# Nanobody design against a Flavobacteriaceae DUF4468 protein

The nanobody covers a surface of helices and loops on a DUF4468 domain-containing protein from Flavobacteriaceae, where aromatic and aliphatic side chains lie among charged ones. All structures and binding outcomes described here are computed rather than measured.

Target sequence: MKHFYTIILLFSTVYIFAQKNYEPENITWNGTTYPYRYHHMEQYFRYYPEKRPVPNIDTTIVNRNYIASFEVKDNKFFLNNIHITGRNPKVKDLSVFAELNDKNEPLFLSWVNGLFDIGLGTEKFIKVDSLAPIYDDYIVFEVKKGIIGRTEQFTYNQLKLFKDYQYKRFKESEEYKKLTRRLIYNGMTEGEAALHVYQFILFYSKSNFLKKN

Starting nanobody: QVQLVESGGGMVQPGGSLRLSCAASGFTVGSSDMAWVRRAPGKGPEWVSTIKGGSGDTYYADSVKGRFTISRDNAKNTLYLQMNSLKPEDTALYYCARIFDLGDIPPFGTWPYWGQGTQVTVSS

Here is the predicted structure of the unmutated complex.
């Protein structure tokens, strides 16, 4: 009997009606914690839906009803905590990490592959091409089955040039064609699919790690 | 080619009203999940309201419930936000967004695709 998740679902039903705002996840890198916009636990919960701490019954723009806390330690990528979000003070910030990991140890994210980035310093919301914050500098890091590979620090402009180059190369690939067809079949327009692929180009183009010019 | 063009912003006094419009092309508003999102100076994005494709069910952030109304005109392919009883805290750049659920396509989750925004300023 799935008693643990049943109890969470009962509490989270009341909780879900209170939670409507975007809150970023976080990552600890070399002892510093940063806002983080990649949702690695969504892939895990697609395969293990019964482990999801709150049912995803509200498809609003920013509402997952949990915050994951990640850490890179000894070149390995971990989940250290996951807590429920919302306005109900009895369940707000309640850690549900113990329900995912009986050993109460950091969870190794062996399913994570790709290139990801962390913004450094002060968030700025002055660019009109995205609602996401921009930063002066970024760390870009490679992950292979949860293991950290190469890392590089970019300025904003260097990262933009890198993403433009990665996108240009990726558009020539069969992988781009297959991904774009899936996105369009699933309801995106051609323009929306192209924008989506560019927005996630670090993830989709993976391990080709271009040096700075 | 997809476009979302927001309009109807401006300056108003506290207690005033504005109606924002979002003219869409390249996709059908009535069958899409659509949202309004706002960004105040120096702050991160804040979800304001959603209207579900098909059913037309509406949802609102607590900060705007009872004051704001999301609606659409499917014949004009246009989304609206009626804003009443405006407060200085409502001062922001307001974006119209199409919400797309990736389903089984990595990186998964729900992702917005938005326009350029329209400025709303509430001050005496």
């Amino acid at each position: 009997m799935k008693h643990f998740y049943t109890i969470i679902l009962l509490f989270s039903t009341v909780y879900i009606f209170a939670q409507k705002n975007y809150e970023p996840e976080n990552i600890t890198w070399n002892g510093t914690t940063y806002p983080y916009r990649y949702h690695h636990m969504e892939q895990y919960f697609r395969y293990y839906p019964e482990k999801r701490p709150v049912p995803n019954i509200d498809t609003t723009i920013v509402n997952r009803n949990y915050i994951a806390s990640f850490e890179v330690k000894d070149n390995k990528f971990f989940l250290n905590n996951i807590h429920i979000t919302g306005r109900n003070p009895k369940v707000k910030d309640l850690s549900v990490f113990a329900e995912l990991n009986d050993k109460n140890e950091p969870l190794f994210l062996s399913w994570v592959n790709g290139l990801f980035d962390i913004g450094l310093g002060t968030e700025k919301f002055i660019k009109v091409d995205s609602l996401a914050p921009i930063y002066d500098d970024y760390i870009v890091f490679e992950v292979k089955k949860g293991i950290i590979g190469r890392t590089e620090q970019f300025t904003y402009n260097q990262l933009k040039l890198f993403k433009d180059y990665q996108y240009k190369r990726f558009k020539e690939s069969e992988e781009y064609k297959k991904l774009t067809r899936r996105l369009i079949y699933n309801g995106m327009t051609e323009g929306e699919a192209a924008l989506h692929v560019y927005q996630f180009i670090l993830f989709y183009s993976k391990s080709n790690f271009l040096k700075k010019n | 080619q997809v476009q979302l063009v927001e309009s109807g912003g401006g300056m108003v006094q506290p207690g005033g009203s504005l109606r924002l419009s979002c003219a869409a092309s390249g996709f059908t508003v009535g069958s899409s999940d659509m949202a309004w999102v706002r960004r105040a100076p120096g702050k991160g994005p804040e979800w304001v309201s959603t209207i579900k494709g098909g059913s037309g069910d509406t949802y609102y952030a607590d900060s705007v419930k009872g004051r704001f109304t999301i609606s659409r005109d499917n014949a004009k392919n246009t989304l609206y936000l009626q804003m009443n009883s405006l407060k200085p805290e409502d001062t922001a750049l307001y974006y119209c967004a199409r919400i797309f659920d990736l389903g089984d396509i990595p990186p998964f989750g729900t992702w917005p695709y938005w326009g350029q925004g329209t400025q709303v300023t509430v001050s005496s």

Numbering is sequential along each chain and follows no antibody scheme. Each trial is compared with the baseline, the best design up to that point.

## 1. I105W

I105W, in CDR3, leaves predicted affinity about unchanged. The isoleucine lies against target R182 and L183, whereas the tryptophan meets target Y38 in a shifted pose. Binder P106 loses its backbone hydrogen bond to target Y204, but binder L102 picks up R182 and L183, so gains may offset losses. The mutation is not kept.

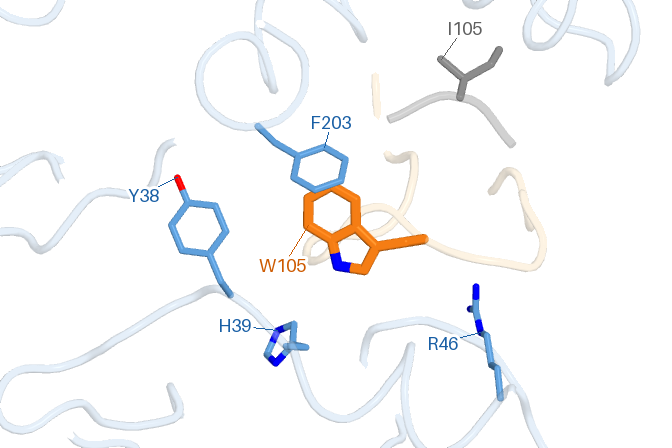
I105W near target Y38, H39, R46 and F203, with the old binder laid onto the new pose (old side chain gray, new orange, target blue). Throughout, dashed lines are the polar contacts of just the one model drawn; a bond that most other predictions lack is treated as absent in the text.

## 2. R98Y

R98Y, in CDR3, is predicted to bind more weakly. The arginine forms a salt bridge with target E192 and a hydrogen bond to the backbone of target G187. The variant cannot be placed reliably, but a neutral tyrosine cannot supply that charge pair.

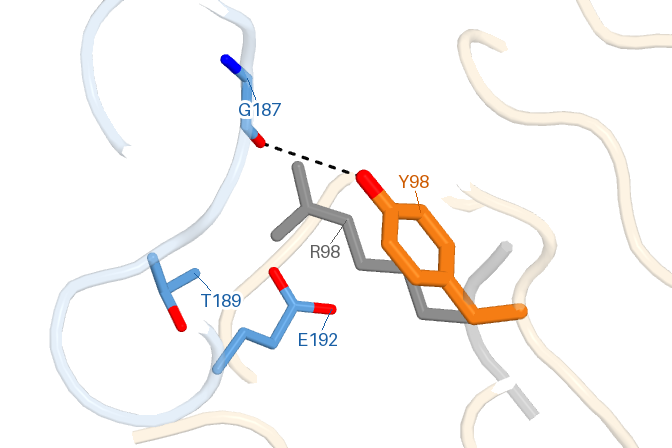
R98Y beside target G187, T189 and E192.

## 3. R98N

R98N comes out far behind in the prediction. Its pose is also uncertain. Asparagine can donate hydrogen bonds but is short and neutral, so both replacements suggest that target E192 and G187 call for arginine's charge and reach.

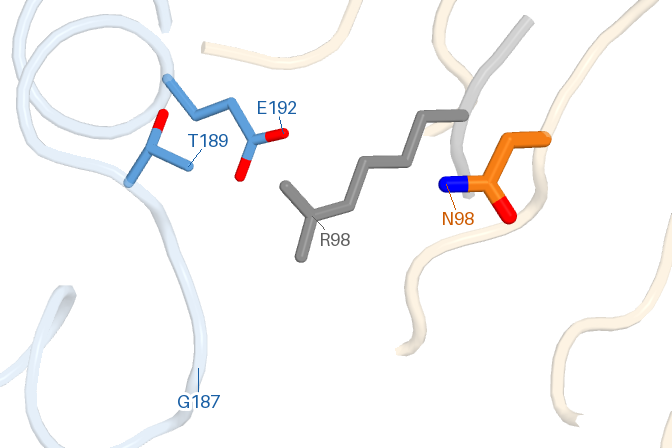
R98N beside target G187, T189 and E192.

## 4. I105N

With I105N, predicted affinity decreases. No dependable pose emerges, but a small polar amide is plausibly a poor substitute for isoleucine against target L183 and the aliphatic stem of R182.

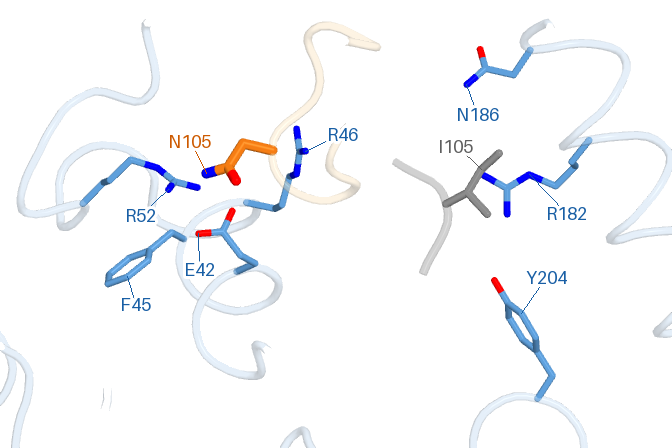
I105N laid onto the earlier pose, near target R46, R182, N186 and Y204.

## 5. G26S

G26S, in CDR1, is predicted to bind more tightly and becomes the baseline. Glycine only grazes target T189, while serine rests against it. The small added side chain probably fills a gap beside this target loop.

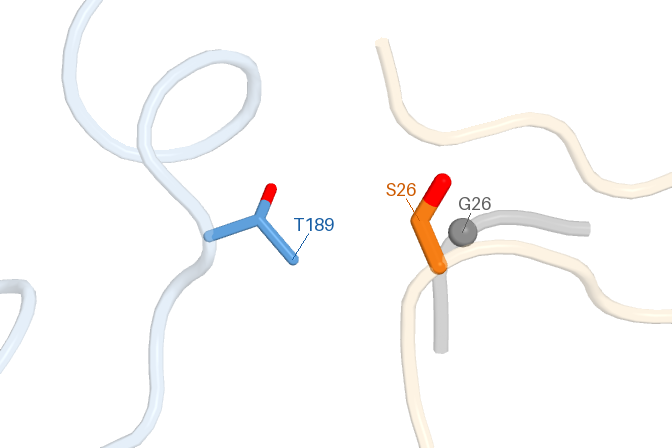
G26S beside target T189.

## 6. D101Y/P107V

The CDR3 pair D101Y/P107V gives a poorer predicted binder than the G26S baseline. D101 has no stable target partner, and the tyrosine merely brushes target V62 and N186. P107 lies against target F200, F203 and Y204, of which valine retains only F200. The pose moves, and binder P106 loses its hydrogen bond to Y204. Proline's rigid ring may shape the loop for this aromatic patch, though neither mutation is tested alone.

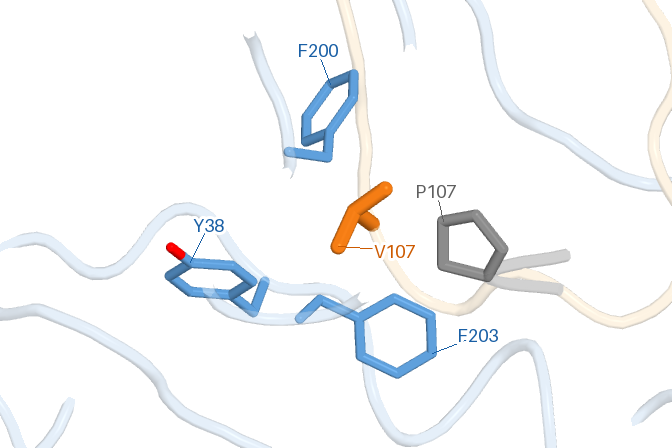
P107V near target Y38, F200 and F203, with the old binder laid onto the new pose.

## 7. S26G/F108L

S26G/F108L comes out behind in the prediction. Restoring glycine loosens the contact with target T189. In CDR3, F108 covers target E42, Q43 and R46, while leucine meets target F200 instead as the binder shifts. The reversion undoes an earlier gain, so the leucine's own effect is unclear.

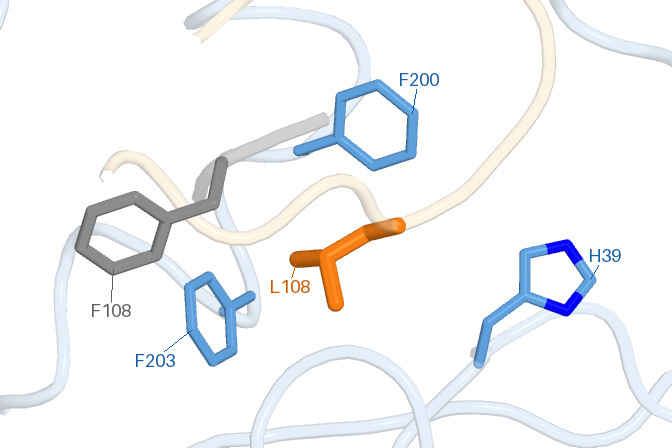
F108L near target H39, F200 and F203, with the old binder laid onto the new pose.

## 8. L102R

Predicted affinity decreases sharply with L102R in CDR3. The leucine sits against target H196, and the variant has no trustworthy pose. A long, charged side chain may be hard to accommodate where a compact nonpolar one fits.

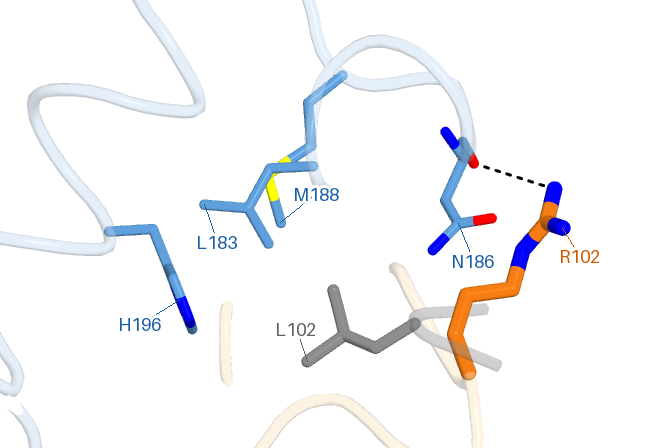
L102R among target L183, N186, M188 and H196.

## 9. F100G

F100G, in CDR3, is a far poorer predicted binder. The phenyl ring lies across target G187, M188 and E192. Glycine removes that packing surface and may make the loop more flexible, although the variant's placement is unresolved.

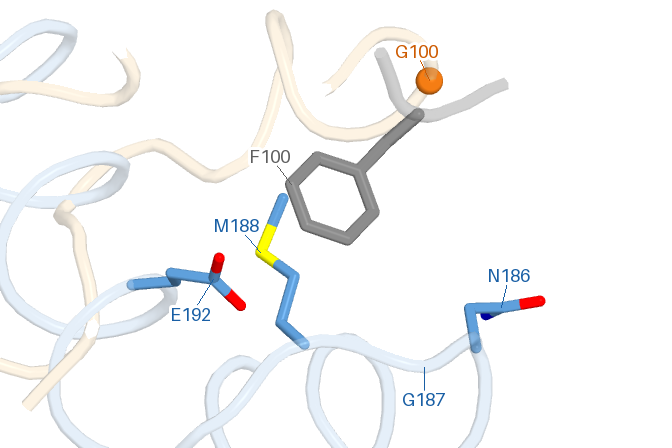
F100G laid onto the earlier pose, beside target N186, G187, M188 and E192.

## 10. I105Q/W111I

I105Q/W111I is predicted to bind much more weakly. In the baseline CDR3, I105 contacts target R182, L183 and N186, and W111 contacts target V14 and F200. The amide at 105 echoes I105N, but losing the large ring at 111 could also matter. The two effects are not separated, and there is no reliable pose to inspect.

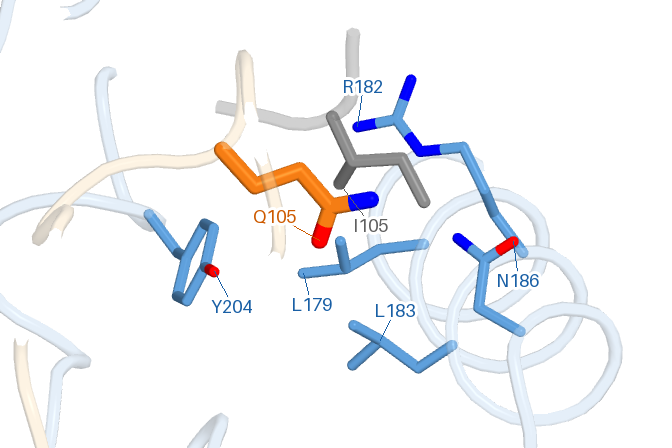
I105Q near target L179, R182, L183, N186 and Y204.

## 11. K52L/Y113K

K52L/Y113K falls far behind in the prediction. K52, in CDR2, leans on target I61, while Y113, in CDR3, only skims target E192 and L195. These modest contacts do not explain so large a loss, and the variant cannot be positioned with confidence.

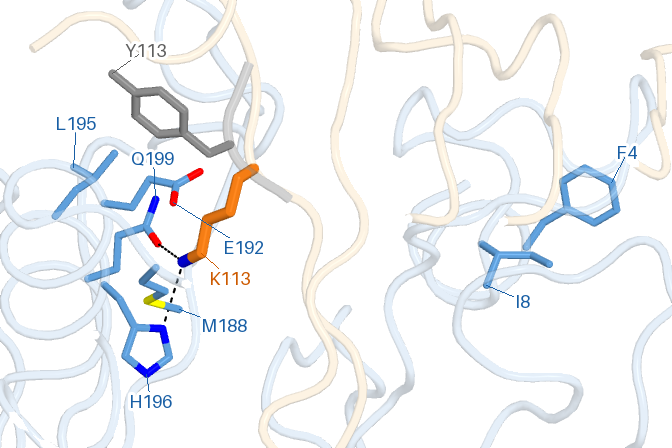
Y113K near target M188, E192, L195 and H196.

## 12. I105L

I105L lowers predicted affinity. Leucine keeps target R182 but trades L183 and N186 for L179. The pose shifts, breaking hydrogen bonds from binder P106 to target Y204 and from binder R39 to target S130. Hydrophobicity alone therefore seems insufficient here. Since tryptophan is tolerated in trial 1, the result may depend on how the whole loop settles around each shape.

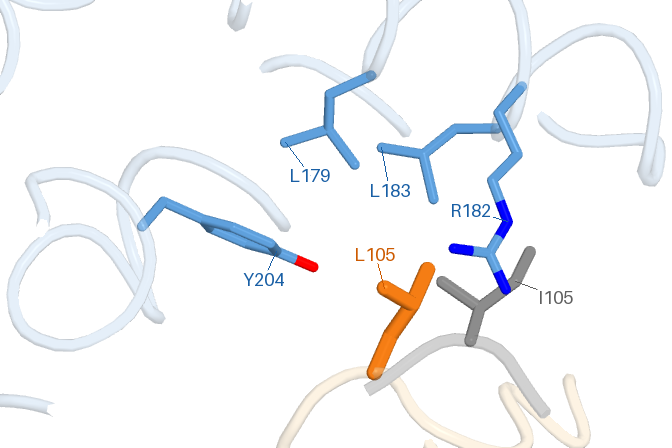
I105L near target L179, R182, L183 and Y204, with the old binder laid onto the new pose.

## 13. I99E

Predicted affinity increases with I99E, in CDR3, which joins G26S in the baseline. Isoleucine touches target V62. Glutamate instead lies along target K20, forms a salt bridge with it and hydrogen-bonds to target Y22, while binder T50 also gains contact with K20. The carboxylate appears to use polar partners that a hydrocarbon side chain cannot.

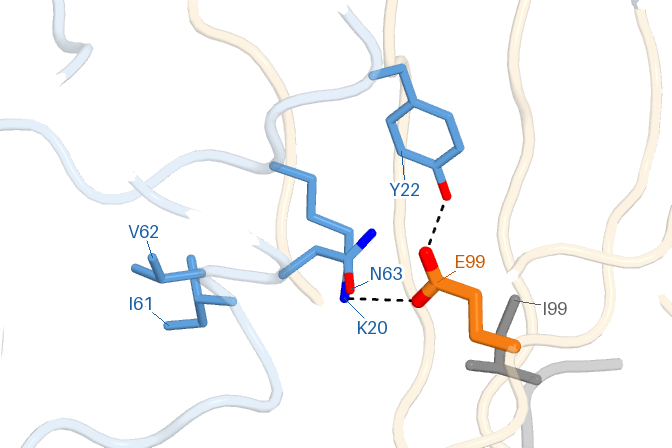
I99E among target K20, Y22, I61, V62 and N63.

## 14. F100Y/G103L

F100Y/G103L, both in CDR3, is predicted to bind more weakly. Phenylalanine covers target N186, G187 and M188, whereas tyrosine meets M188 and E192. Position 103 hardly reaches target R46 with either residue. Binder T50, L102 and P107 lose their contacts with target K20, H196 and F203, respectively. Either the added hydroxyl or the loss of a flexible glycine could disturb the fit.

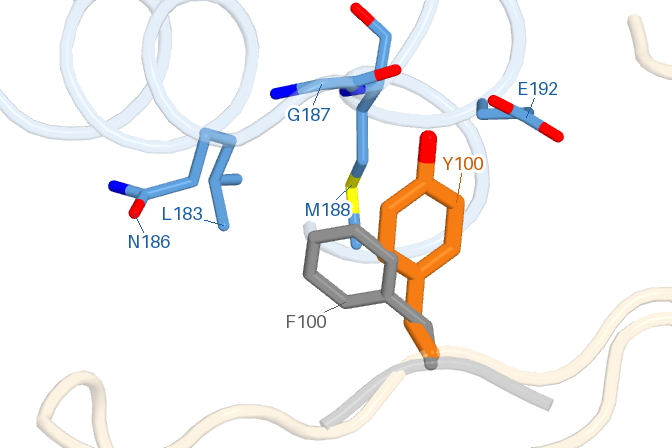
F100Y beside target L183, N186, G187, M188 and E192.

## 15. D104R/W111Y

D104R/W111Y comes out ahead in the prediction, and both CDR3 mutations enter the baseline. D104 has a salt bridge with target R46 and a backbone hydrogen bond to target R182. Arginine gives these up and lies against R46 despite their like charges. Y111 keeps tryptophan's contacts with target H39 and F200.

These local changes do not explain the gain, and neither mutation can be credited alone. Adjustments elsewhere may contribute: framework P45 and W47 gain contacts with target F125 and A18, and binder E99 exchanges its salt bridge to target K20 for a hydrogen bond to target N63.

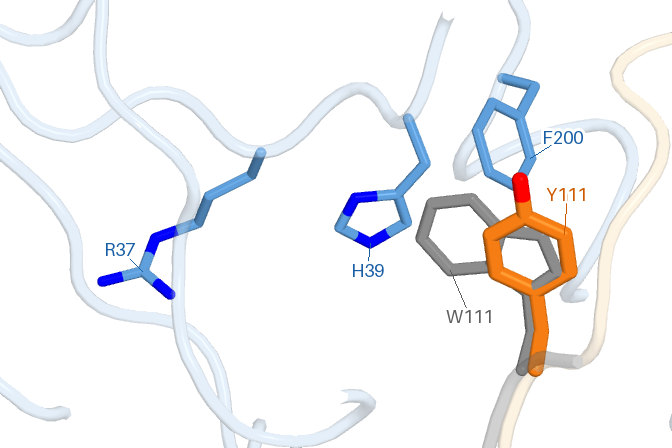
W111Y beside target R37, H39 and F200.

## 16. E99I

The reversion E99I is a poorer predicted binder, so glutamate stays. E99 hydrogen-bonds to target Y22 and N63, while isoleucine finds no lasting partner. The pose shifts, separating binder V37 and W47 from target Y22, and binder Y59 from target I61. Glutamate is thus favored even without the K20 salt bridge, which suggests that its hydrogen bonds matter.

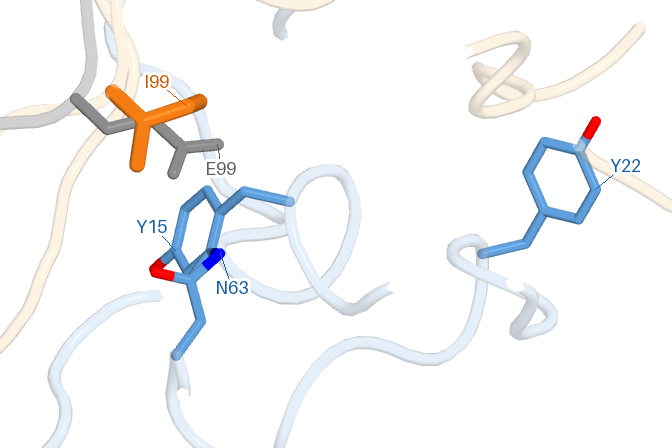
E99I near target Y15, Y22 and N63.

## The best design

The best design carries G26S/I99E/D104R/W111Y. It is predicted to bind far more tightly than the starting nanobody, with moderate confidence in the modelled interface.

Final sequence: QVQLVESGGGMVQPGGSLRLSCAASSFTVGSSDMAWVRRAPGKGPEWVSTIKGGSGDTYYADSVKGRFTISRDNAKNTLYLQMNSLKPEDTALYYCAREFDLGRIPPFGTYPYWGQGTQVTVSS

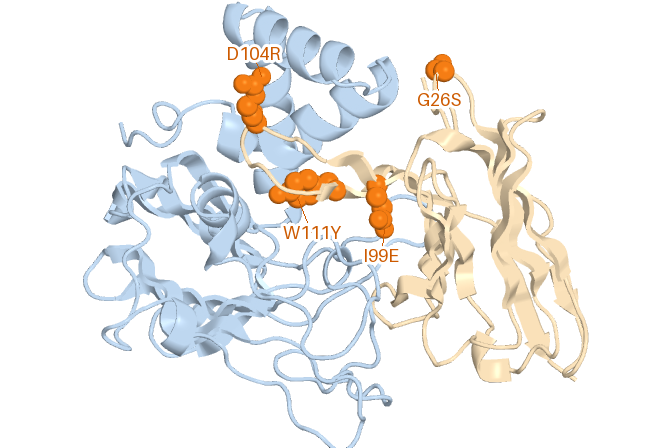
The final complex, with the target pale blue, the binder pale orange and side chains that differ from the start as orange spheres.

## What this target wants from a binder

The predictions favor a CDR3 that combines specific polar anchors with well-fitted nonpolar packing. Single mutations support arginine at 98 for target E192 and G187, glutamate at 99 for target Y22 and N63, phenylalanine at 100 over target N186 to M188, and leucine at 102 against target H196. Isoleucine suits 105, with tryptophan about equal in a different pose. In CDR1, serine at 26 is preferred to glycine beside target T189.

In the model, binder P106 and P107 cover the target's aromatic patch of F200, F203 and Y204, binder F108 covers target E42, Q43 and R46, and framework residues meet the target loop from F125 to L131. Binder R104 and Y111 are favored as a pair, with their separate contributions unknown.

The predictions argue against removing the charge at 98, returning to isoleucine at 99, stripping the ring from 100, placing arginine at 102, or using an amide or leucine at 105.